Student: The target is a Roadblock/LAMTOR2 domain-containing protein from Micrococcales.

Target sequence: MSDRRSERQLGMHAEALDAEWPDEAALEEWRARTERLGLAAAPHLEALLDEVPHTISAVVCTGDGINLCSVGLYEEGVGPSAALASSVHSVARAAVEVLPEVPRDPELDVVSVQSGDTLLIYITFEHPTLGPLILAAAGRGSSLGELLLESRRTAARVRESVGEL

Starting minibinder: SSEEAEEIIKKLDELAEELLNNPEKLEEIYKEVMKIVAEHPLSPRVLHAAMDAADYFEKNKNSGDKIILIAYLLALIRALRRHFEKRA

Folding the sequences together gives this model.
């Protein structure tokens, strides 16, 4: 199966890409892997929304903004949410790195964003071969302590479920 | 080569800084990033990030809200940077 989106992107400058493009099988295997990762994460994100009051959405994505799983978002919001989570992580890490006497390349665990009664929690955790992954949870009217604690627990469960994929 | 990868990393860092300082140059910077995509062999993961960015740009290039476009482009720059860091 050929991905029409791939073909459109790659048609820009065929001669500039030379012969080093990944073959279709490698691309299909990557997409199958992202699907398995998403299926492994999904029950945990669903549980977060079902069991934690006021939680409206959750996403797990890579540090470079590739969505792996999302719940509670319309389809057109999924990609943007993953891209934004990647950017929030990067900017927050940079903000820590400019502080005096902070180790270089600090581990960034948590970012919380509050806008009125809207709360966004970003939890970063490591995958053995994918590097940093980000869980992003949103709530409206949420208790900060509860959403933060349950988001960290959810991220730990996701990490365990995806760790061998 | 290690030297070539370091030059590309420096270019990617410059493009990210330029994007943040001059967001009106979004389309110009996007084209430069996609040139790097076109000129180098990339893993399926990095190509995935490039395709996501390109798809969003095509559908939304005339929208008034550029923040999501910037987010996609910065995510792609980070994916490319990671790719070349392994080769530096």
């Amino acid at each position: 199966m050929s991905d029409r989106r791939s073909e459109r992107q790659l048609g820009m400058h065929a001669e500039a890409l030379d012969a080093e493009w990944p073959d279709e099988a490698a691309l299909e295997e990557w997409r199958a892997r992202t699907e398995r990762l998403g299926l492994a994460a999904a029950p945990h994100l669903e549980a977060l929304l079902d069991e934690v009051p006021h939680t409206i959405s959750a996403v797990v994505c890579t540090g470079d903004g590739i969505n792996l799983c999302s719940v509670g978002l319309y389809e057109e919001g999924v990609g943007p949410s993953a891209a934004l989570a990647s950017s929030v992580h990067s900017v927050a890490r940079a903000a820590v790195e400019v502080l005096p006497e902070v180790p270089r390349d600090p581990e960034l665990d948590v970012v919380s964003v509050q806008s009125g009664d809207t709360l966004l929690i970003y939890i970063t955790f490591e995958h053995p071969t994918l590097g940093p992954l980000i869980l992003a949870a949103a709530g409206r009217g949420s208790s900060l302590g509860e959403l933060l604690l349950e988001s960290r627990r959810t991220a730990a469960r996701v990490r365990e479920s995806v760790g061998e994929l | 080569s290690s030297e070539e990868a370091e030059e590309i990393i420096k270019k990617l860092d410059e493009l990210a800084e330029e994007l943040l300082n001059n967001p009106e140059k979004l389309e110009e910077i996007y084209k430069e990033v996609m040139k790097i995509v076109a000129e180098h062999p990339l893993s399926p993961r990095v190509l995935h990030a490039a395709m996501d960015a390109a798809d969003y740009f095509e559908k939304n290039k005339n929208s008034g809200d550029k923040i999501i476009l910037i987010a996609y482009l910065l995510a792609l720059i980070r994916a490319l940077r990671r790719h070349f860091e392994k080769r530096a």

Tutor: The structures and binding effects, however plausible, are all computed rather than measured.

Student: What would you expect from Ala38→Met with Pro44→Phe in the binder?

Tutor: Weaker binding, likely. Met38 only grazes the target's Leu17, where alanine sat snugly. Phe44 keeps proline's partners, the target's Pro22, Ala26, Leu27 and Trp30, but the binder's His48 stops packing against Trp30. The extra bulk may fit poorly, so the starting sequence remains the working design.

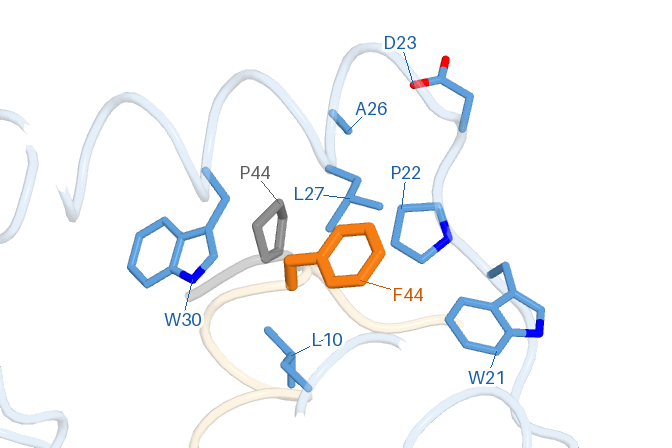
Pro44→Phe near the target's Pro22, Ala26, Leu27 and Trp30, with the old side chain gray, the new one orange and target residues blue. Throughout, dashed lines are the polar contacts of just the one model drawn; a bond that most other predictions lack is treated as absent in the text.

Student: Does a candidate with Ala38→Lys and Ala54→Ile improve on the working design?

Tutor: Yes, predicted binding improves. Lys38, in the second helix, trades the target's Leu17 for Ala16. Ile54, in the third, reaches the target's His13, where alanine had no lasting contact, and the binder's Met51 picks up Leu17. Added packing may help, though neither mutation can be credited alone. Both are kept.

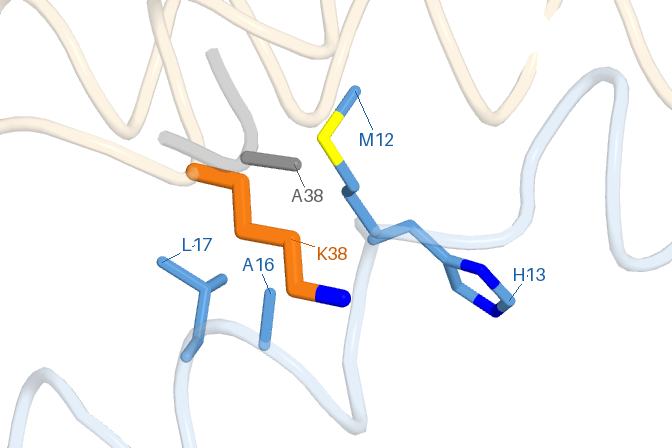
Ala38→Lys with the target's Met12, His13, Ala16 and Leu17.

Student: Could Lys38→Phe with Arg82→His boost affinity?

Tutor: No, the pair is predicted to reduce it. Phe38 leaves Ala16 for the target's Leu10, His13 and Trp21, while His82 loses arginine's faint touch on the target's Leu130–Pro132 loop. The binder shifts, its Met51 exchanging Leu17 for Glu7. Both mutations are dropped.

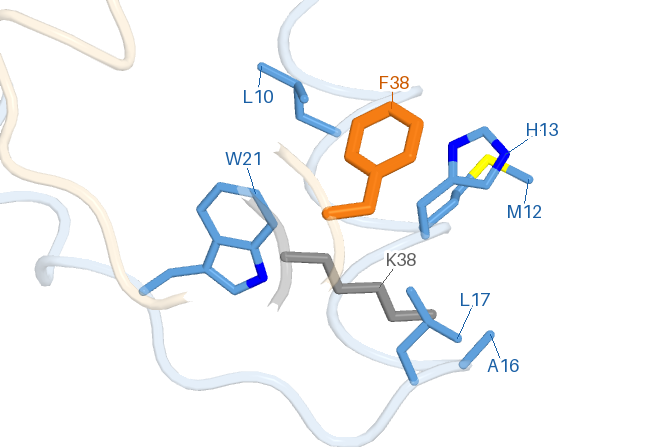
Lys38→Phe with the target's Leu10, His13, Ala16 and Trp21.

Student: What should I expect from His48→Tyr?

Tutor: Expect weaker binding. His48, in the third helix, hydrogen-bonds to the target's Trp30 and nestles against it and Ile66. Tyrosine touches Asp3, Leu27 and Trp30, but loses the bond and Ile66 as the binder moves. The larger ring probably cannot reproduce histidine's geometry, so histidine stays.

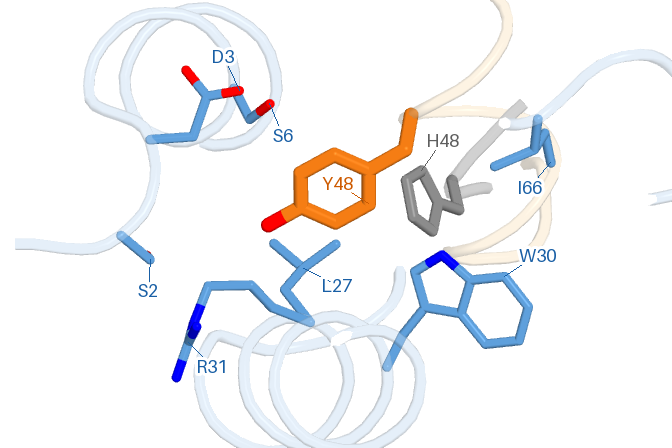
His48→Tyr with the target's Asp3, Leu27, Trp30 and Ile66.

Student: Is Glu58→Gln an improvement?

Tutor: No, predicted binding is on a par. Position 58 loses its contact with the target's Leu10, while the binder's Lys38, Asp55 and Arg78 gain contacts elsewhere. The negative charge seems to matter little, and the working design keeps Glu58.

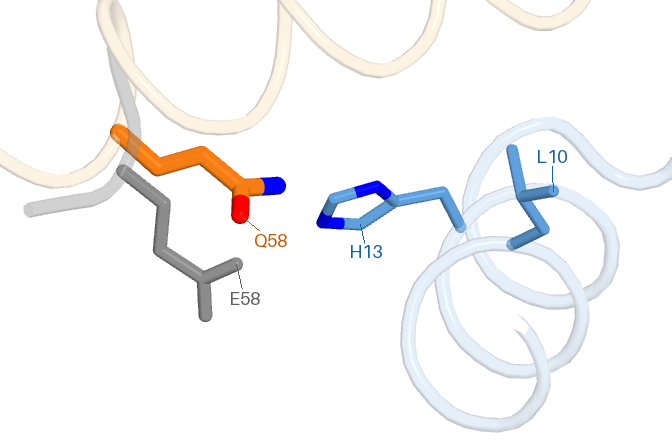
Glu58→Gln with the target's Leu10 and His13.

Student: Could Tyr30→Phe with His48→Gln strengthen binding?

Tutor: No, they are predicted to weaken it. The binder's Phe30 loses tyrosine's slight contact with the target's Leu10. Gln48 keeps Ile66 and hydrogen-bonds to the target's Arg31, but leaves Trp30, which suggests that one hydrogen bond cannot simply stand in for another. Neither is kept.

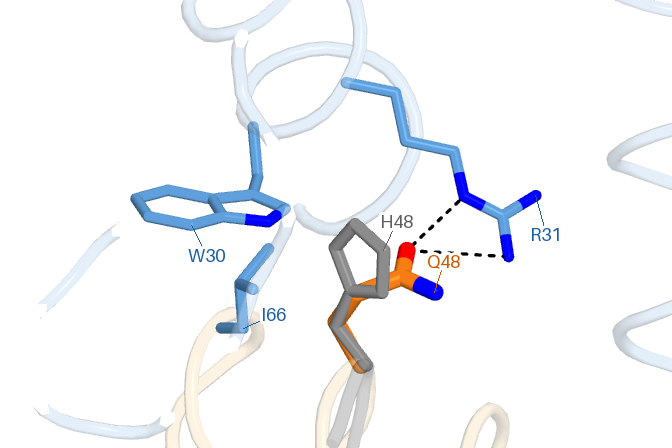
His48→Gln with the target's Trp30, Arg31 and Ile66.

Student: What would Met51→Lys do?

Tutor: Expect stronger binding, probably. Methionine lay against the target's Leu17, whereas lysine has no lasting partner, and the binder settles differently. The contacts don't explain the gain. Lys51 joins the working design.

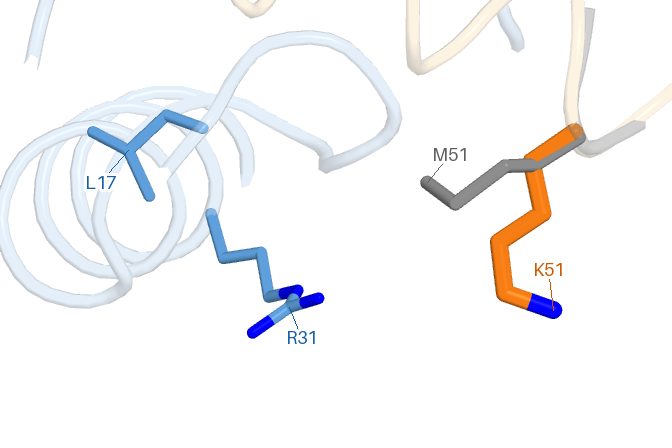
Met51→Lys with the target's Leu17 and Arg31.

Student: How does His48→Tyr with Glu58→Asp compare with that design?

Tutor: Predicted binding declines sharply. Tyr48 still touches the target's Trp30, but the hydrogen bond and Ile66 contact disappear and the binder shifts. Asp58 merely brushes the target's Leu10. Position 48 is the likelier cause, and both mutations are discarded.

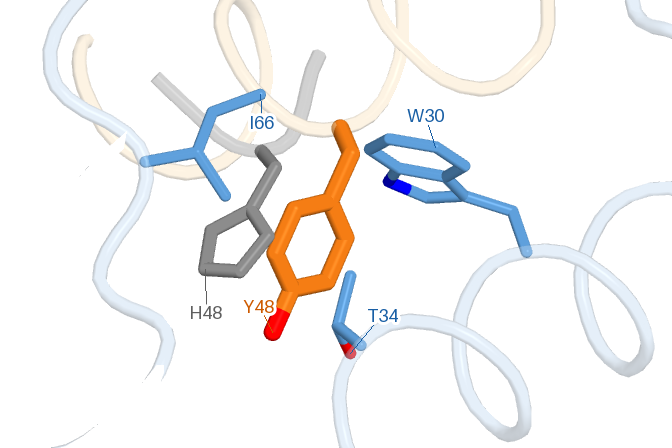
His48→Tyr with the target's Trp30, Thr34 and Ile66.

Student: Could His48→Tyr with Ala75→Gly raise affinity?

Tutor: No, predicted affinity falls greatly. Tyr48 meets the target's Met12, Leu27, Trp30 and Arg31 without histidine's hydrogen bond. The binder moves toward the target's Trp21, and its Ala49 loses Ile66. Gly75, like alanine, only skims the target's Asp64 and Ser86. The new packing apparently cannot cover the losses, and neither mutation stays.

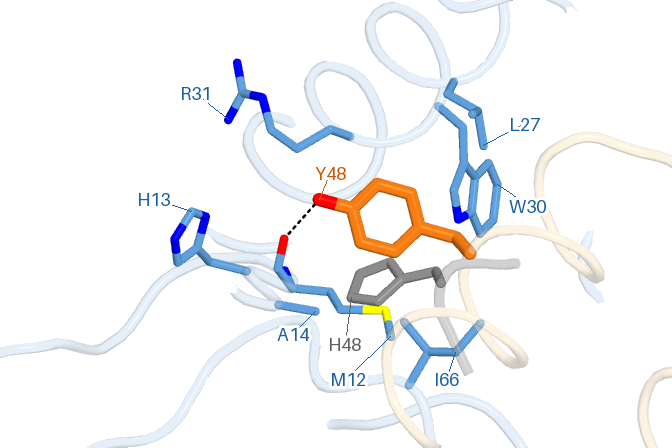
His48→Tyr with the target's Met12, Leu27, Trp30, Arg31 and Ile66.

Student: What do you expect from Arg45→Lys with Arg78→Thr?

Tutor: Weaker binding, likely. Lys45 preserves the salt bridge to the target's Asp64 but loses the hydrogen bond to Leu130's backbone. In the fourth helix, Arg78 hydrogen-bonds to the target's Ser86, Ser87 and Ser90, while threonine hardly reaches Ser90. The binder gains an Ala71 backbone bond to Ser87 and an Arg82 salt bridge to Asp64, but these seem not to replace arginine's reach and multiple donors. Both arginines remain.

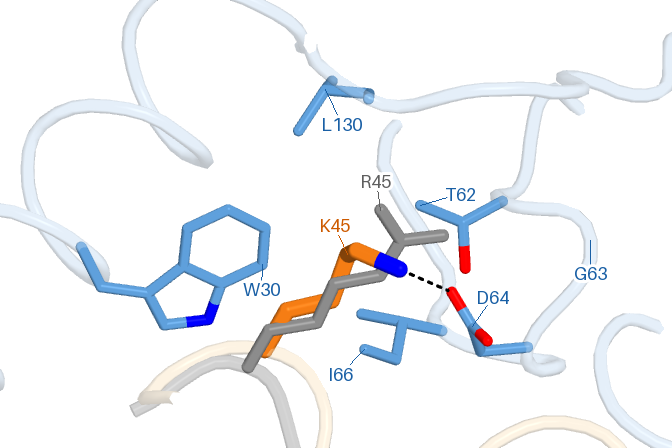
Arg45→Lys with the target's Trp30, Asp64 and Leu130.

Student: Does Glu58→Asp with Tyr72→Phe improve binding?

Tutor: No, it is predicted to be about the same. Neither acid at 58 holds a contact. Phe72 loses the hydrogen bond to the backbone of the target's Gly79 but still covers Gly79, Pro80 and Ala83, so the ring may matter more than the hydroxyl. The working design is unchanged.

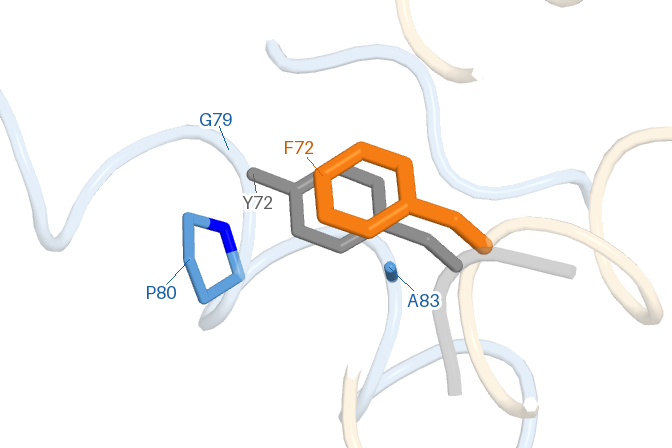
Tyr72→Phe with the target's Gly79, Pro80 and Ala83.

Student: Could His48→Tyr alone help, now that Lys51 is present?

Tutor: No, computed binding is far weaker. Tyrosine again exchanges the Trp30 hydrogen bond and Ile66 for looser company among the target's Met12, Leu27 and Arg31, though it still touches Trp30. The binder shifts and its Leu47 leaves the target's Pro22. This mutation alone suffices for a large predicted loss, so it is dropped.

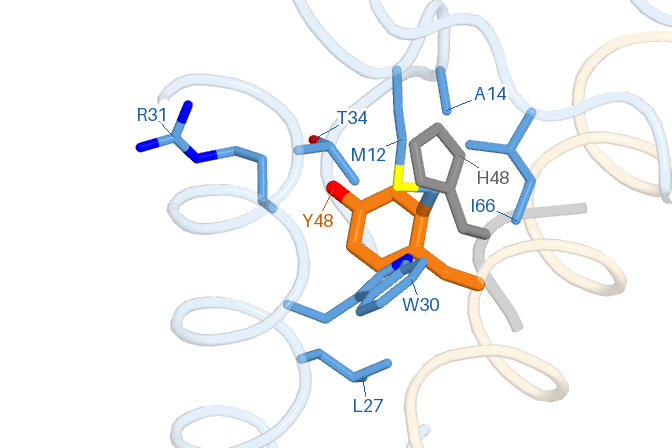
His48→Tyr with the target's Met12, Leu27, Trp30, Arg31 and Ile66.

Student: What would you expect from His48→Gln with Leu73→Ile?

Tutor: Expect much weaker binding. Gln48 retains only the target's Ile66, and neither residue at 73 has a lasting target contact. Losing Trp30 is the likely cost, though a β-branched isoleucine could also strain the binder's fourth helix. Neither is carried forward.

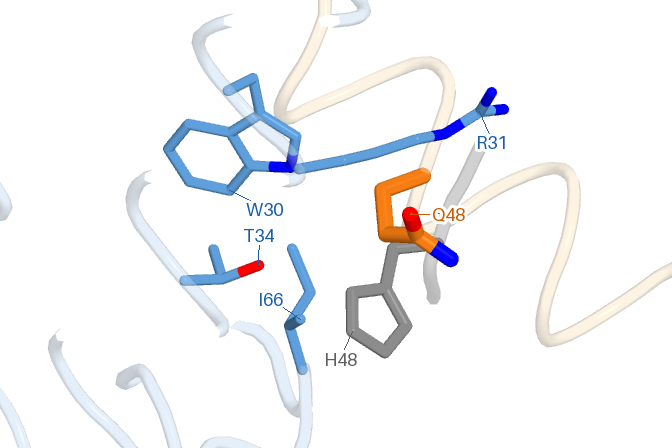
His48→Gln with the target's Trp30, Arg31 and Ile66.

Student: Is a candidate with Val46→Ala and Ala49→Val better than the working design?

Tutor: Yes, predicted binding improves. Position 46 makes no lasting target contact either way. Val49 keeps alanine's contact with the target's Ile66 and adds Asp64, while the binder's Pro41 gains Ala19. Valine may fill spare room beside His48, though its effect isn't isolated. Both mutations are kept.

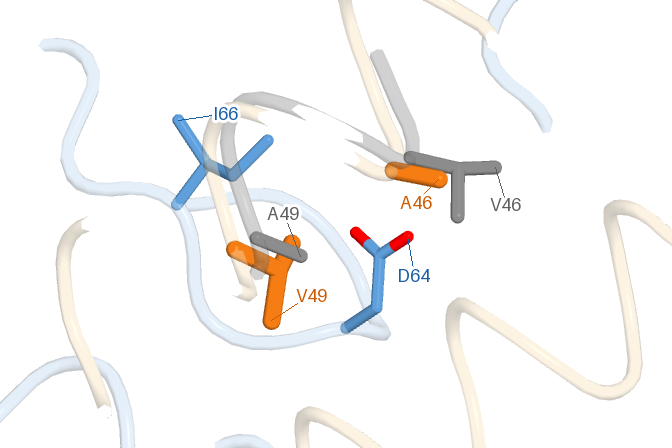
Ala49→Val and Val46→Ala with the target's Asp64 and Ile66.

Student: Could His48→Tyr boost affinity next to Val49?

Tutor: No, it is predicted to cut it sharply. Tyr48 touches the target's Leu27, Trp30 and even Ile66, but lacks the hydrogen bond. The binder shifts, and its Pro41 loses the target's Ala19, Glu20 and Trp21. Packing alone appears insufficient, so His48 stays.

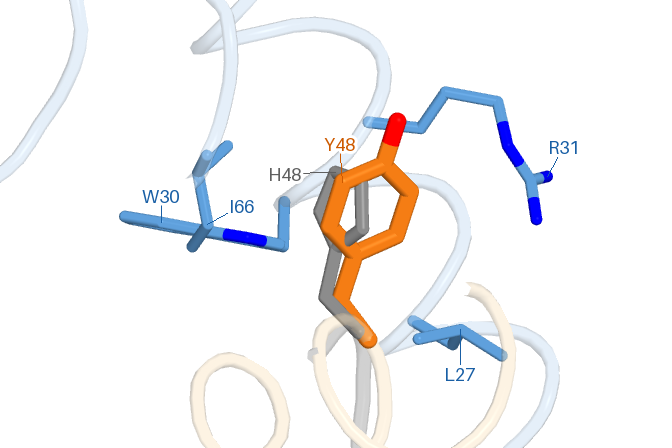
His48→Tyr with the target's Leu27, Trp30 and Ile66, the old binder overlaid on the new pose.

Student: What should I expect from Ala75→Gly by itself?

Tutor: Weaker binding, probably. Both residues only brush the target's Asp64 and Ser86, so contacts offer no explanation. Glycine's flexibility may destabilize the fourth helix. Alanine is retained.

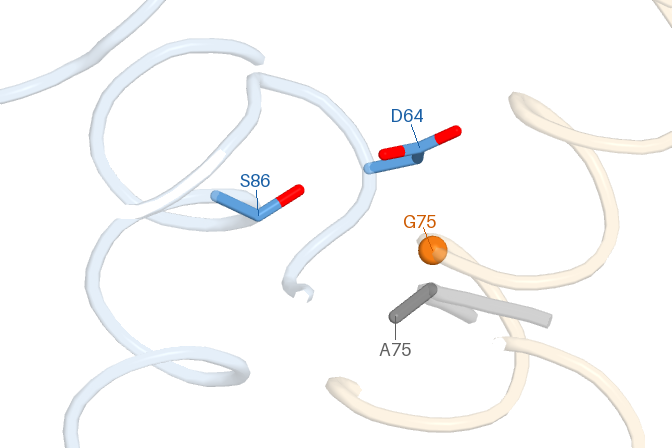
Ala75→Gly with the target's Asp64 and Ser86.

Student: Which design is best overall?

Tutor: The one carrying Ala38→Lys, Val46→Ala, Ala49→Val, Met51→Lys and Ala54→Ile. Its modelled interface is confident, and its predicted binding is far better than the starting design's.

Final sequence: SSEEAEEIIKKLDELAEELLNNPEKLEEIYKEVMKIVKEHPLSPRALHVAKDAIDYFEKNKNSGDKIILIAYLLALIRALRRHFEKRA

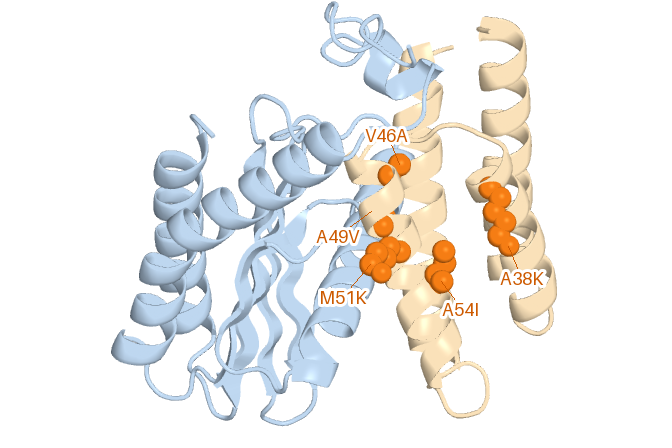
The final complex, with the target pale blue, the binder pale orange and side chains that differ from the start as orange spheres.

Student: So what does this target want from a binder?

Tutor: The predictions favor histidine at binder position 48, hydrogen-bonded to the target's Trp30 and resting against Ile66, with a small hydrophobic neighbor such as Val49. They favor arginine at 45, for the target's Asp64 and Leu130 backbone, and at 78, for its three serines, although those two were only changed together.

Nonpolar contacts surround these. The binder's Pro41, Leu42, Pro44 and Leu47 cover the target's Ala19–Pro22 stretch, with Pro44 also reaching Trp30. Its Ile68, Ala71 and an aromatic ring at 72 cover the target helix from Gly79 to Leu84. Lysine is favored over methionine at 51 despite making no lasting contact, and 58 looks tolerant.

The predictions argue against tyrosine at 48 and glycine at 75 and, from paired mutations only, against glutamine at 48 and bulky hydrophobic residues at 38 or 44.